Designing a minibinder for the glycine cleavage system transcriptional repressor

A phenylalanine at the tip of a strand is the landmark of this site on the bacterial glycine cleavage system transcriptional repressor, a surface of strands flanked by a helix. The binder is a 73-residue, three-helix protein. Nothing here is measured: the structures are predicted, and every verdict on binding is inferred from them.

Target: MKSFLISVLGDDKSGLVDGLSKIIVANNGDWIESNMSSFEGKFAGILKVNVPSSNAAKLKKELTSSTLGLQIACEETKPVDELNNVMSYNIELIGQNHVGIINKLSHVLADELEANVEELKTEIIDASMSGEQLFKAQINLHLPNSLDENLIRDKLEQIADEMMVEIYSYES

Starting binder: SLRRISEALSRWLAELEELAREKGLSPSETARLQSAFSNVGFFLAQHLPGDDEAIERLADEFGRDIIEAFARQ

This is the structural model for those sequences.
């Protein structure tokens, strides 16, 4: 088995995900996880695929020679070790958007919390009552030690004024 | 790691903001574009195994390719 990160970029049109899935399945591959977005007529994303080692070269060739109209790059990855004795946290934050908020969030997670981030997704939401934009983030992370949830909340709430943070913790 | 992607994102988000302004996008449209772009970067951070130089090259090349593709529109 080999694991790949596959970047895709092209004009947005219907059937791209289906077309990519068919090529992967035809090579006995598994679509493990992906993050894909469509904005301003473009389709861009990255997906993680596992494939039998005997089919890896064929998969790469079929992806890059496909008629999907996508610019594709494939990079083989190494397996990520599972963490032991960790607390898992689901975090939702929402607050007023401001310039640099994404940079502040990523800095807190990487440098101040030193978190192992399992998932991080951001979204801009129109606030219907105020007409202002809200910033929302959904975060799944693991910490090697059980940190005080109040510390996590305090660090995240300092990203912007009026930031609301909800934390759900569980054993993984 | 998220640290490496975060550092690269700072450059790319600034470039993307400038390009969005040149193309006449509203602040709202620009923020949405930056969010979508950053989500791709965060996905890379989730799957980069430490200091894998090949993965870091993918992250740098893909960010540049997205910005270039948007610039051509």
């Amino acid at each position: 088995m080999k694991s790949f990160l596959i970047s895709v970029l092209g004009d947005d049109k219907s059937g791209l995900v289906d077309g990519l899935s068919k090529i992967i399945v035809a090579n006995n591959g598994d679509w493990i996880e992906s993050n894909m977005s469509s904005f301003e007529g473009k389709f861009a994303g990255i997906l993680k695929v596992n494939v039998p080692s005997s089919n890896a070269a064929k998969l790469k060739k079929e992806l890059t020679s496909s008629t999907l109209g996508l610019q594709i790059a494939c990079e083989e990855t190494k397996p990520v070790d599972e963490l032991n004795n960790v607390m898992s946290y689901n975090i939702e934050l929402i607050g007023q958007n401001h310039v640099g908020i994404i940079n502040k969030l990523s800095h807190v997670l990487a440098d101040e919390l030193e978190a192992n981030v399992e998932e991080l997704k951001t979204e801009i939401i129109d606030a219907s009552m105020s007409g202002e934009q809200l910033f929302k983030a959904q975060i799944n992370l693991h910490l090697p030690n059980s940190l005080d949830e109040n510390l996590i909340r305090d660090k995240l709430e300092q990203i912007a004024d009026e930031m609301m943070v909800e934390i759900y913790s569980y054993e993984s | 790691s998220l640290r490496r992607i975060s550092e690269a994102l700072s450059r790319w988000l600034a470039e993307l903001e400038e390009l969005a302004r040149e193309k006449g996008l509203s602040p709202s449209e620009t923020a949405r574009l930056q969010s979508a772009f950053s989500n791709v970067g965060f996905f890379l951070a989730q799957h980069l195994p430490g200091d894998d130089e090949a993965i870091e090259r993918l992250a740098d090349e893909f960010g540049r390719d997205i910005i270039e593709a948007f610039a051509r529109q």

The binder's helix 1 meets the target's helix, helix 2 runs past target Phe39, Thr122 and Ile46, and helix 3 covers the strands around target Ser7. Each step mutates the baseline, the best design so far.

1. Computed for Pro27Gln + Arg32Trp + Phe42Val: much weaker binding, so the baseline stays. All lie in helix 2, where Arg32 forms a salt bridge with target Asp126 and Phe42 rests against target Ile102, Ser106 and Leu120. The variant has no reliable placement. Losing the charge and shrinking the hydrophobic side chain are both plausible causes.

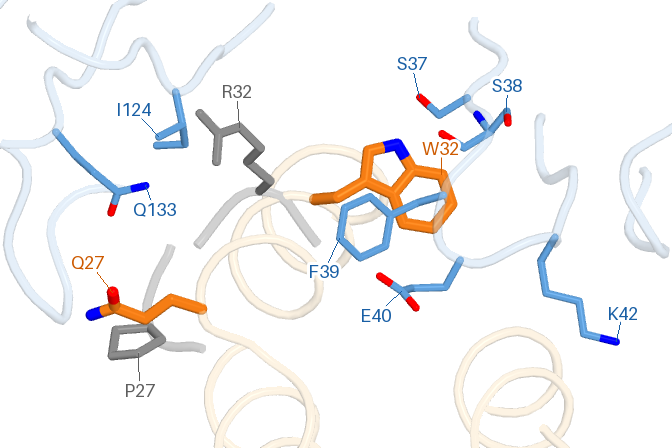
Arg32Trp and Pro27Gln laid onto the earlier pose near target Phe39, Ile124 and Gln133, with old side chains gray, new ones orange and target residues blue. The close-ups each come from a single predicted structure, whose polar contacts are dashed; the text follows the consensus of the predictions, so the two can differ.

2. Here Ser10Gln + Leu44His + Phe62Tyr is examined. Predicted binding is greatly diminished, and the set is dropped. Binder Leu44 and Phe62 both cover target Ile46, with Phe62 also reaching target Ser7, Val8 and Gly45. Polar groups may be costly to bury there, though no dependable complex emerges to show it.

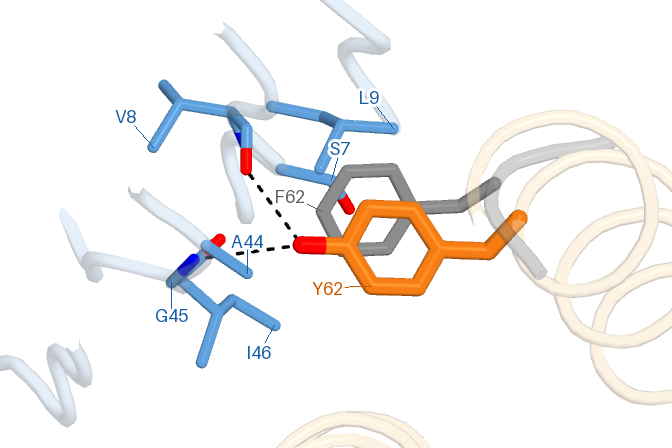
Phe62Tyr beside target Ser7, Val8, Gly45 and Ile46.

3. If I had to sum up the prediction for Arg3Ala + Leu13Ser + Ala36Arg in a word, it'd be worse. The new Arg36 hydrogen-bonds to the backbone of target Ser38 and leans on target Phe39. Helix 1, however, gives up Arg3's salt bridge to target Asp111 and Leu13's contact with target Ile102. The losses apparently outweigh the gains, and the baseline stands.

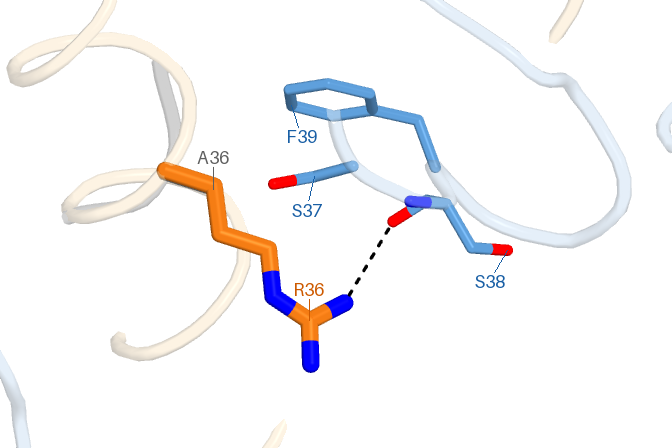
Ala36Arg beside target Ser37, Ser38 and Phe39.

4. Computed for Leu2Arg + Ser28Glu + Asn39Met: tighter binding, making this the new baseline. Asn39 hydrogen-bonds to target Thr122, whereas methionine lies against target Asn35, Val117, Glu119 and Leu120, a partly greasy patch suited to a flexible nonpolar chain. Arg2 leaves target Leu109 and Ala110 for Glu114 and the Ala115 backbone. Position 28 switches its hydrogen bond from target Gln133 to the Ile124 backbone. The credit can't be divided among them.

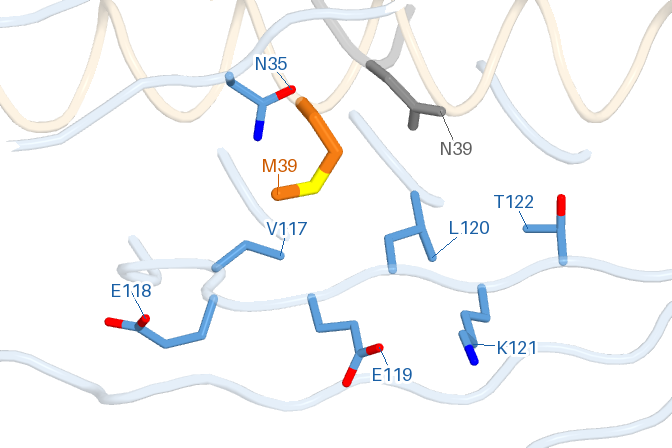
Asn39Met among target Asn35, Val117, Leu120 and Thr122.

5. Here Phe43Asp + Gln46Ile + Asp65Arg is examined. Modelled binding falls sharply, with no convincing arrangement, and nothing is kept. Phe43, on helix 2, spreads across target Leu5, Ile46 and neighbouring strand residues, where aspartate would probably bury a charge. Asp65's hydrogen bond to target Gln71 is also at risk.

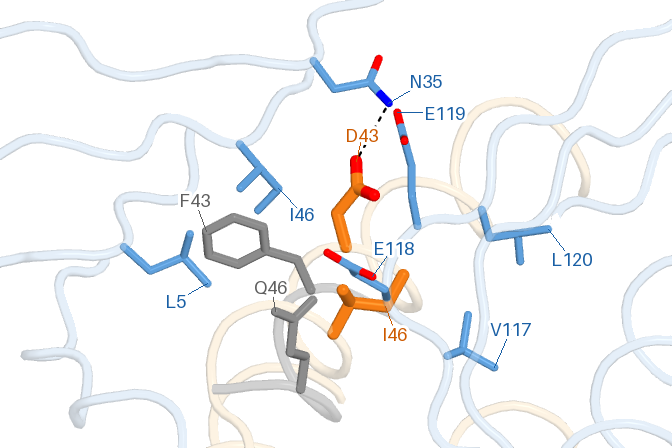
Phe43Asp and Gln46Ile near target Leu5, Ile46 and Glu118.

6. My summary of the prediction for His47Phe + Arg57Pro + Phe62Leu is much worse, so it is discarded. The binder no longer settles into a definite position. Phenylalanine cannot reproduce His47's hydrogen bond to target Glu33, while proline removes Arg57's salt bridge to target Glu75 and may distort helix 3.

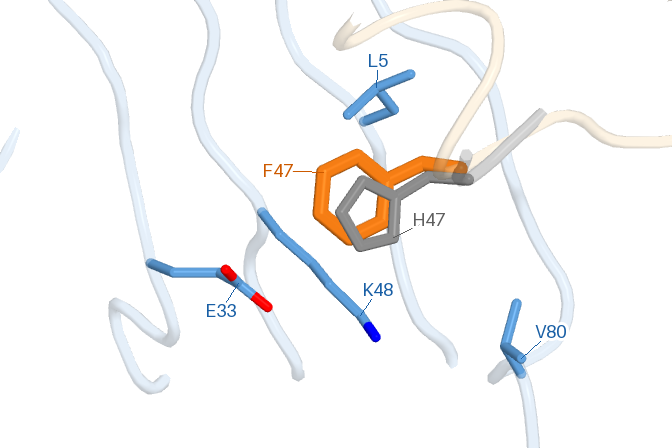
His47Phe beside target Leu5, Glu33 and Lys48.

7. Computed for Arg3Lys + Phe43Val + Phe70Leu: weaker binding, leaving the baseline unchanged. Position 3 still grazes target Asp111, and position 70 still meets target Glu40. Val43 keeps target Leu5 and Ile46 but falls short of Glu33, Ser34, Asn35, Leu47 and Lys48, which makes the missing ring my main suspect.

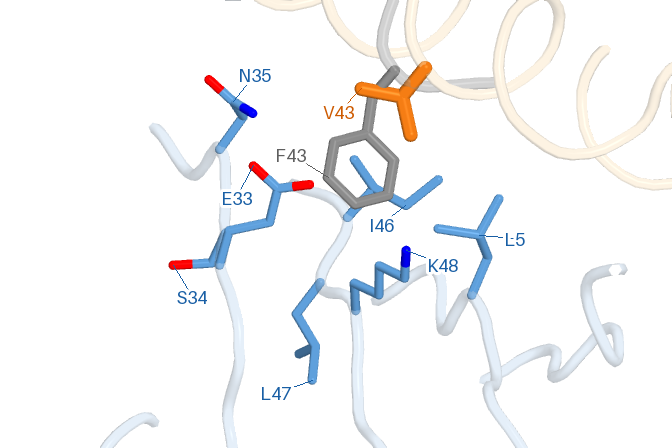
Phe43Val against target Leu5, Glu33, Asn35 and Ile46.

8. Here Glu28Phe + Met39Gln + Ala69Glu is examined. Expected binding is severely reduced, and the set is rejected. Phenylalanine has no side-chain group to bond with the target's Ile124 backbone, and glutamine brings an amide to methionine's patch by target Val117 and Leu120. Glu69 could in principle pair with target Lys42, but there is no trustworthy model to check.

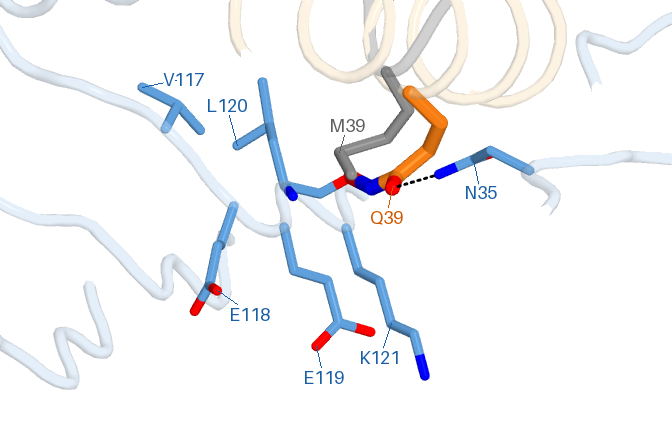
Met39Gln near target Asn35, Val117 and Leu120.

9. In short, Leu25Tyr + Ser38Thr + His47Val is predicted to be far worse and isn't kept. Tyr25 reaches target Phe39 from a loop, but Thr38 exchanges a hydrogen bond to target Ser106 for contact with Leu120. Val47 still touches target Leu5 and Lys48, without the bonds to Glu33 and Thr77. Added packing seems a poor substitute for these polar links.

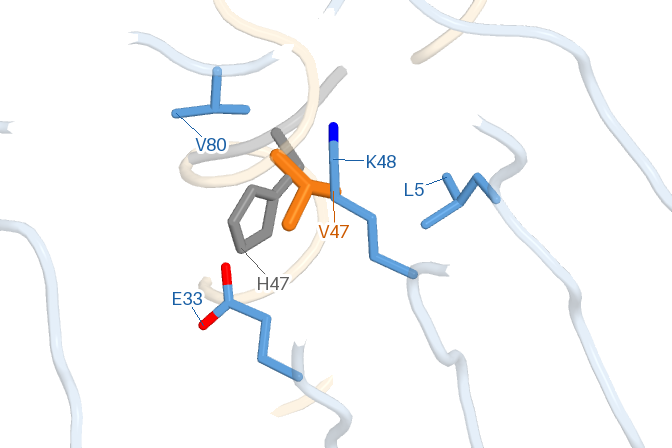
His47Val beside target Leu5, Glu33 and Lys48.

10. Computed for Leu9Phe + Pro27Gln + Leu44Asn: much weaker binding, so the baseline holds. Pro27 tucks the start of helix 2 against target Ile124 and Gln133, and Leu44 contacts target Ile46. Amides may suit neither spot, and Phe9 adds bulk to helix 1, but the complex is too uncertain to separate these effects.

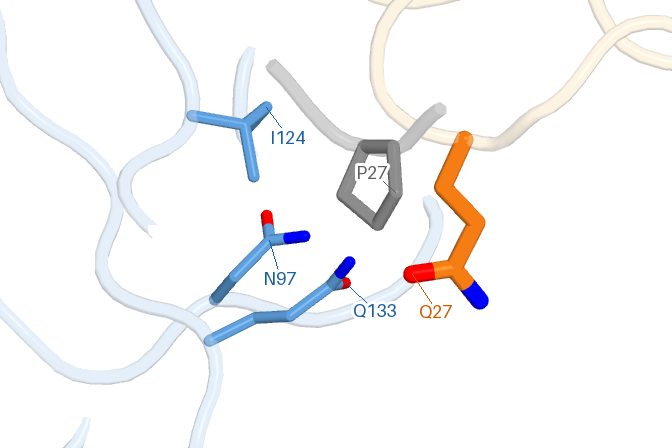
Pro27Gln near target Asn97, Ile124 and Gln133.

11. Here Ser6Asp + His47Ser + Leu58Tyr is examined. Predicted binding drops steeply, and the variant is set aside. Asp6 bonds to target His107 but sits near the like charge of target Asp111. The short Ser47 loses the bonds to target Glu33 and Thr77 and only brushes its neighbours. Tyr58's new hydrogen bonds to target Ser7 apparently don't compensate.

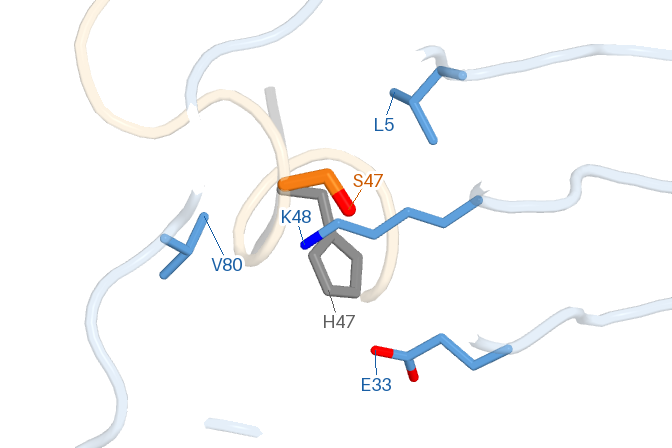
His47Ser beside target Leu5, Glu33 and Lys48.

12. If I had to sum up Leu16Met + Met39Glu + His47Arg, it'd be far worse as modelled, so it goes no further. No clear binding mode survives. Leu16 makes no lasting target contact, so I suspect the new charges: Glu39 would approach target Glu119, and Arg47 would lie near target Lys48, even with Glu33 available as a partner.

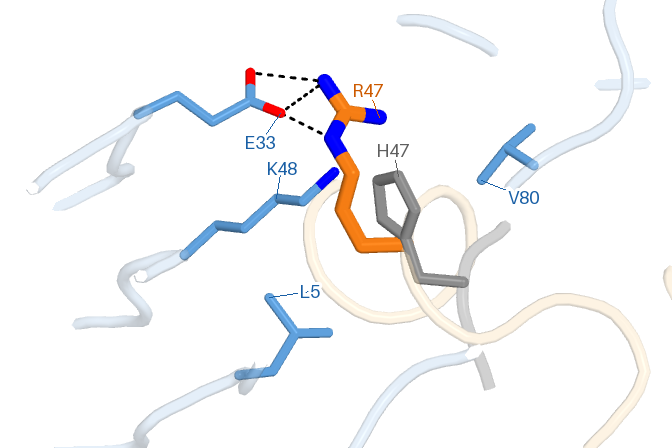
His47Arg beside target Leu5, Glu33 and Lys48.

13. Computed for Ser6Asp + His47Arg + Phe62Ile: much weaker binding, and the baseline remains. The likely charge clashes of binder Asp6 and Arg47 now coincide, while branched isoleucine replaces the flat ring lying on target Ser7, Val8 and Gly45. With the binder's placement unresolved, any of these could contribute.

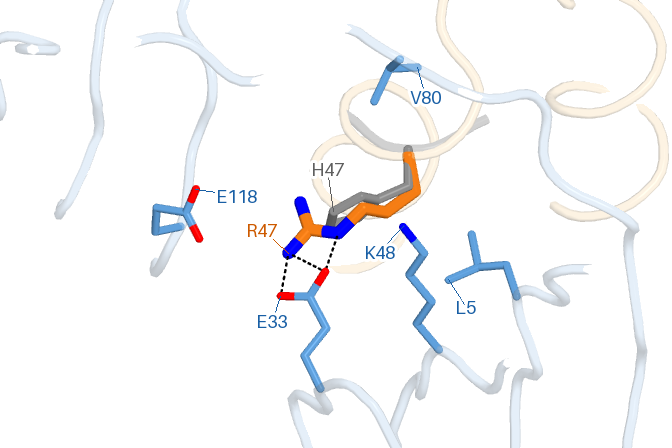
His47Arg with target Glu33, Lys48 and Glu118.

14. Here Ile5Leu + Ala31Val + Leu44Ala is examined. Predicted binding is greatly enhanced, and this becomes the baseline. Ala31 touches just target Ile124, whereas valine also reaches Ile102, Thr122 and Phe135, plausibly filling a hydrophobic hollow. Binder Leu5 gains a contact with target Ala110. Ala44 nearly lets go of target Ile46, so leucine is dispensable here; if histidine and asparagine do harm at that position, polarity is a likelier reason than lost packing. No mutation is tested alone.

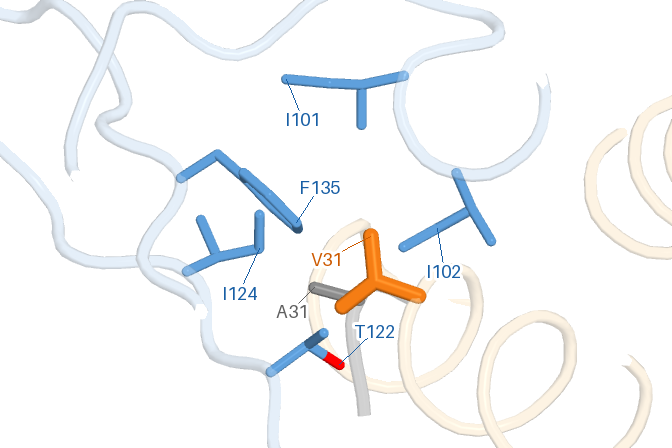
Ala31Val among target Ile102, Thr122, Ile124 and Phe135.

15. In a word, the prediction for Gln34Leu + Ser38Tyr + Glu68Asn is worse, and it isn't adopted. Leu34 retains contact with target Ile102. Tyr38 spreads over target Leu109, Val117 and Leu120 but forfeits the hydrogen bond to Ser106, and Asn68 loses the one to target Gln71. Binder Leu5 and Val31 also slip off target Ala110 and Ile102, respectively, perhaps because tyrosine crowds the interface.

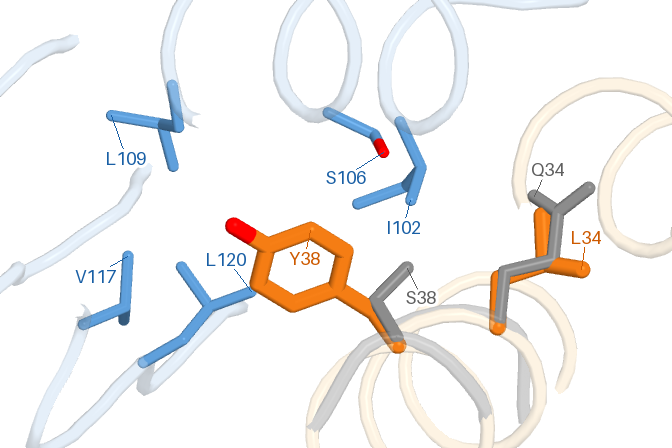
Ser38Tyr and Gln34Leu near target Ile102, Ser106, Leu109 and Leu120.

The best design comes from step 14. It carries Leu2Arg + Ile5Leu + Ser28Glu + Ala31Val + Asn39Met + Leu44Ala and is predicted to bind far better than the start.

Final binder: SRRRLSEALSRWLAELEELAREKGLSPEETVRLQSAFSMVGFFAAQHLPGDDEAIERLADEFGRDIIEAFARQ

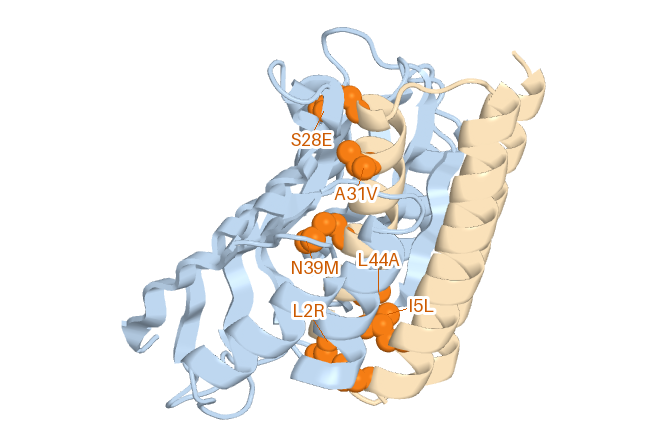
The final complex, with the target pale blue, the binder pale orange and side chains that differ from the start as orange spheres.

Since the mutations come in groups, preferences at single positions are inferences. The predictions favor an interface carried by helix 2, with a compact hydrophobe at 31 beside target Ile124 and Phe135, a flexible nonpolar chain at 39 against target Val117 and Leu120, and aromatic rings at 42 and 43. Alanine suffices at 44. They also favor histidine at 47 for target Glu33 and a small serine at 38 for target Ser106.

On the flanks, the favored design sets Arg2 and Glu28 against the target's backbone, Leu5 and Leu13 against its helix, and Arg57 and Phe62 against its strands. The predictions argue against putting polar groups on the hydrophobic patches, shrinking the aromatic rings, bringing like charges together, and trading established hydrogen bonds at 38 and 47 for packing alone.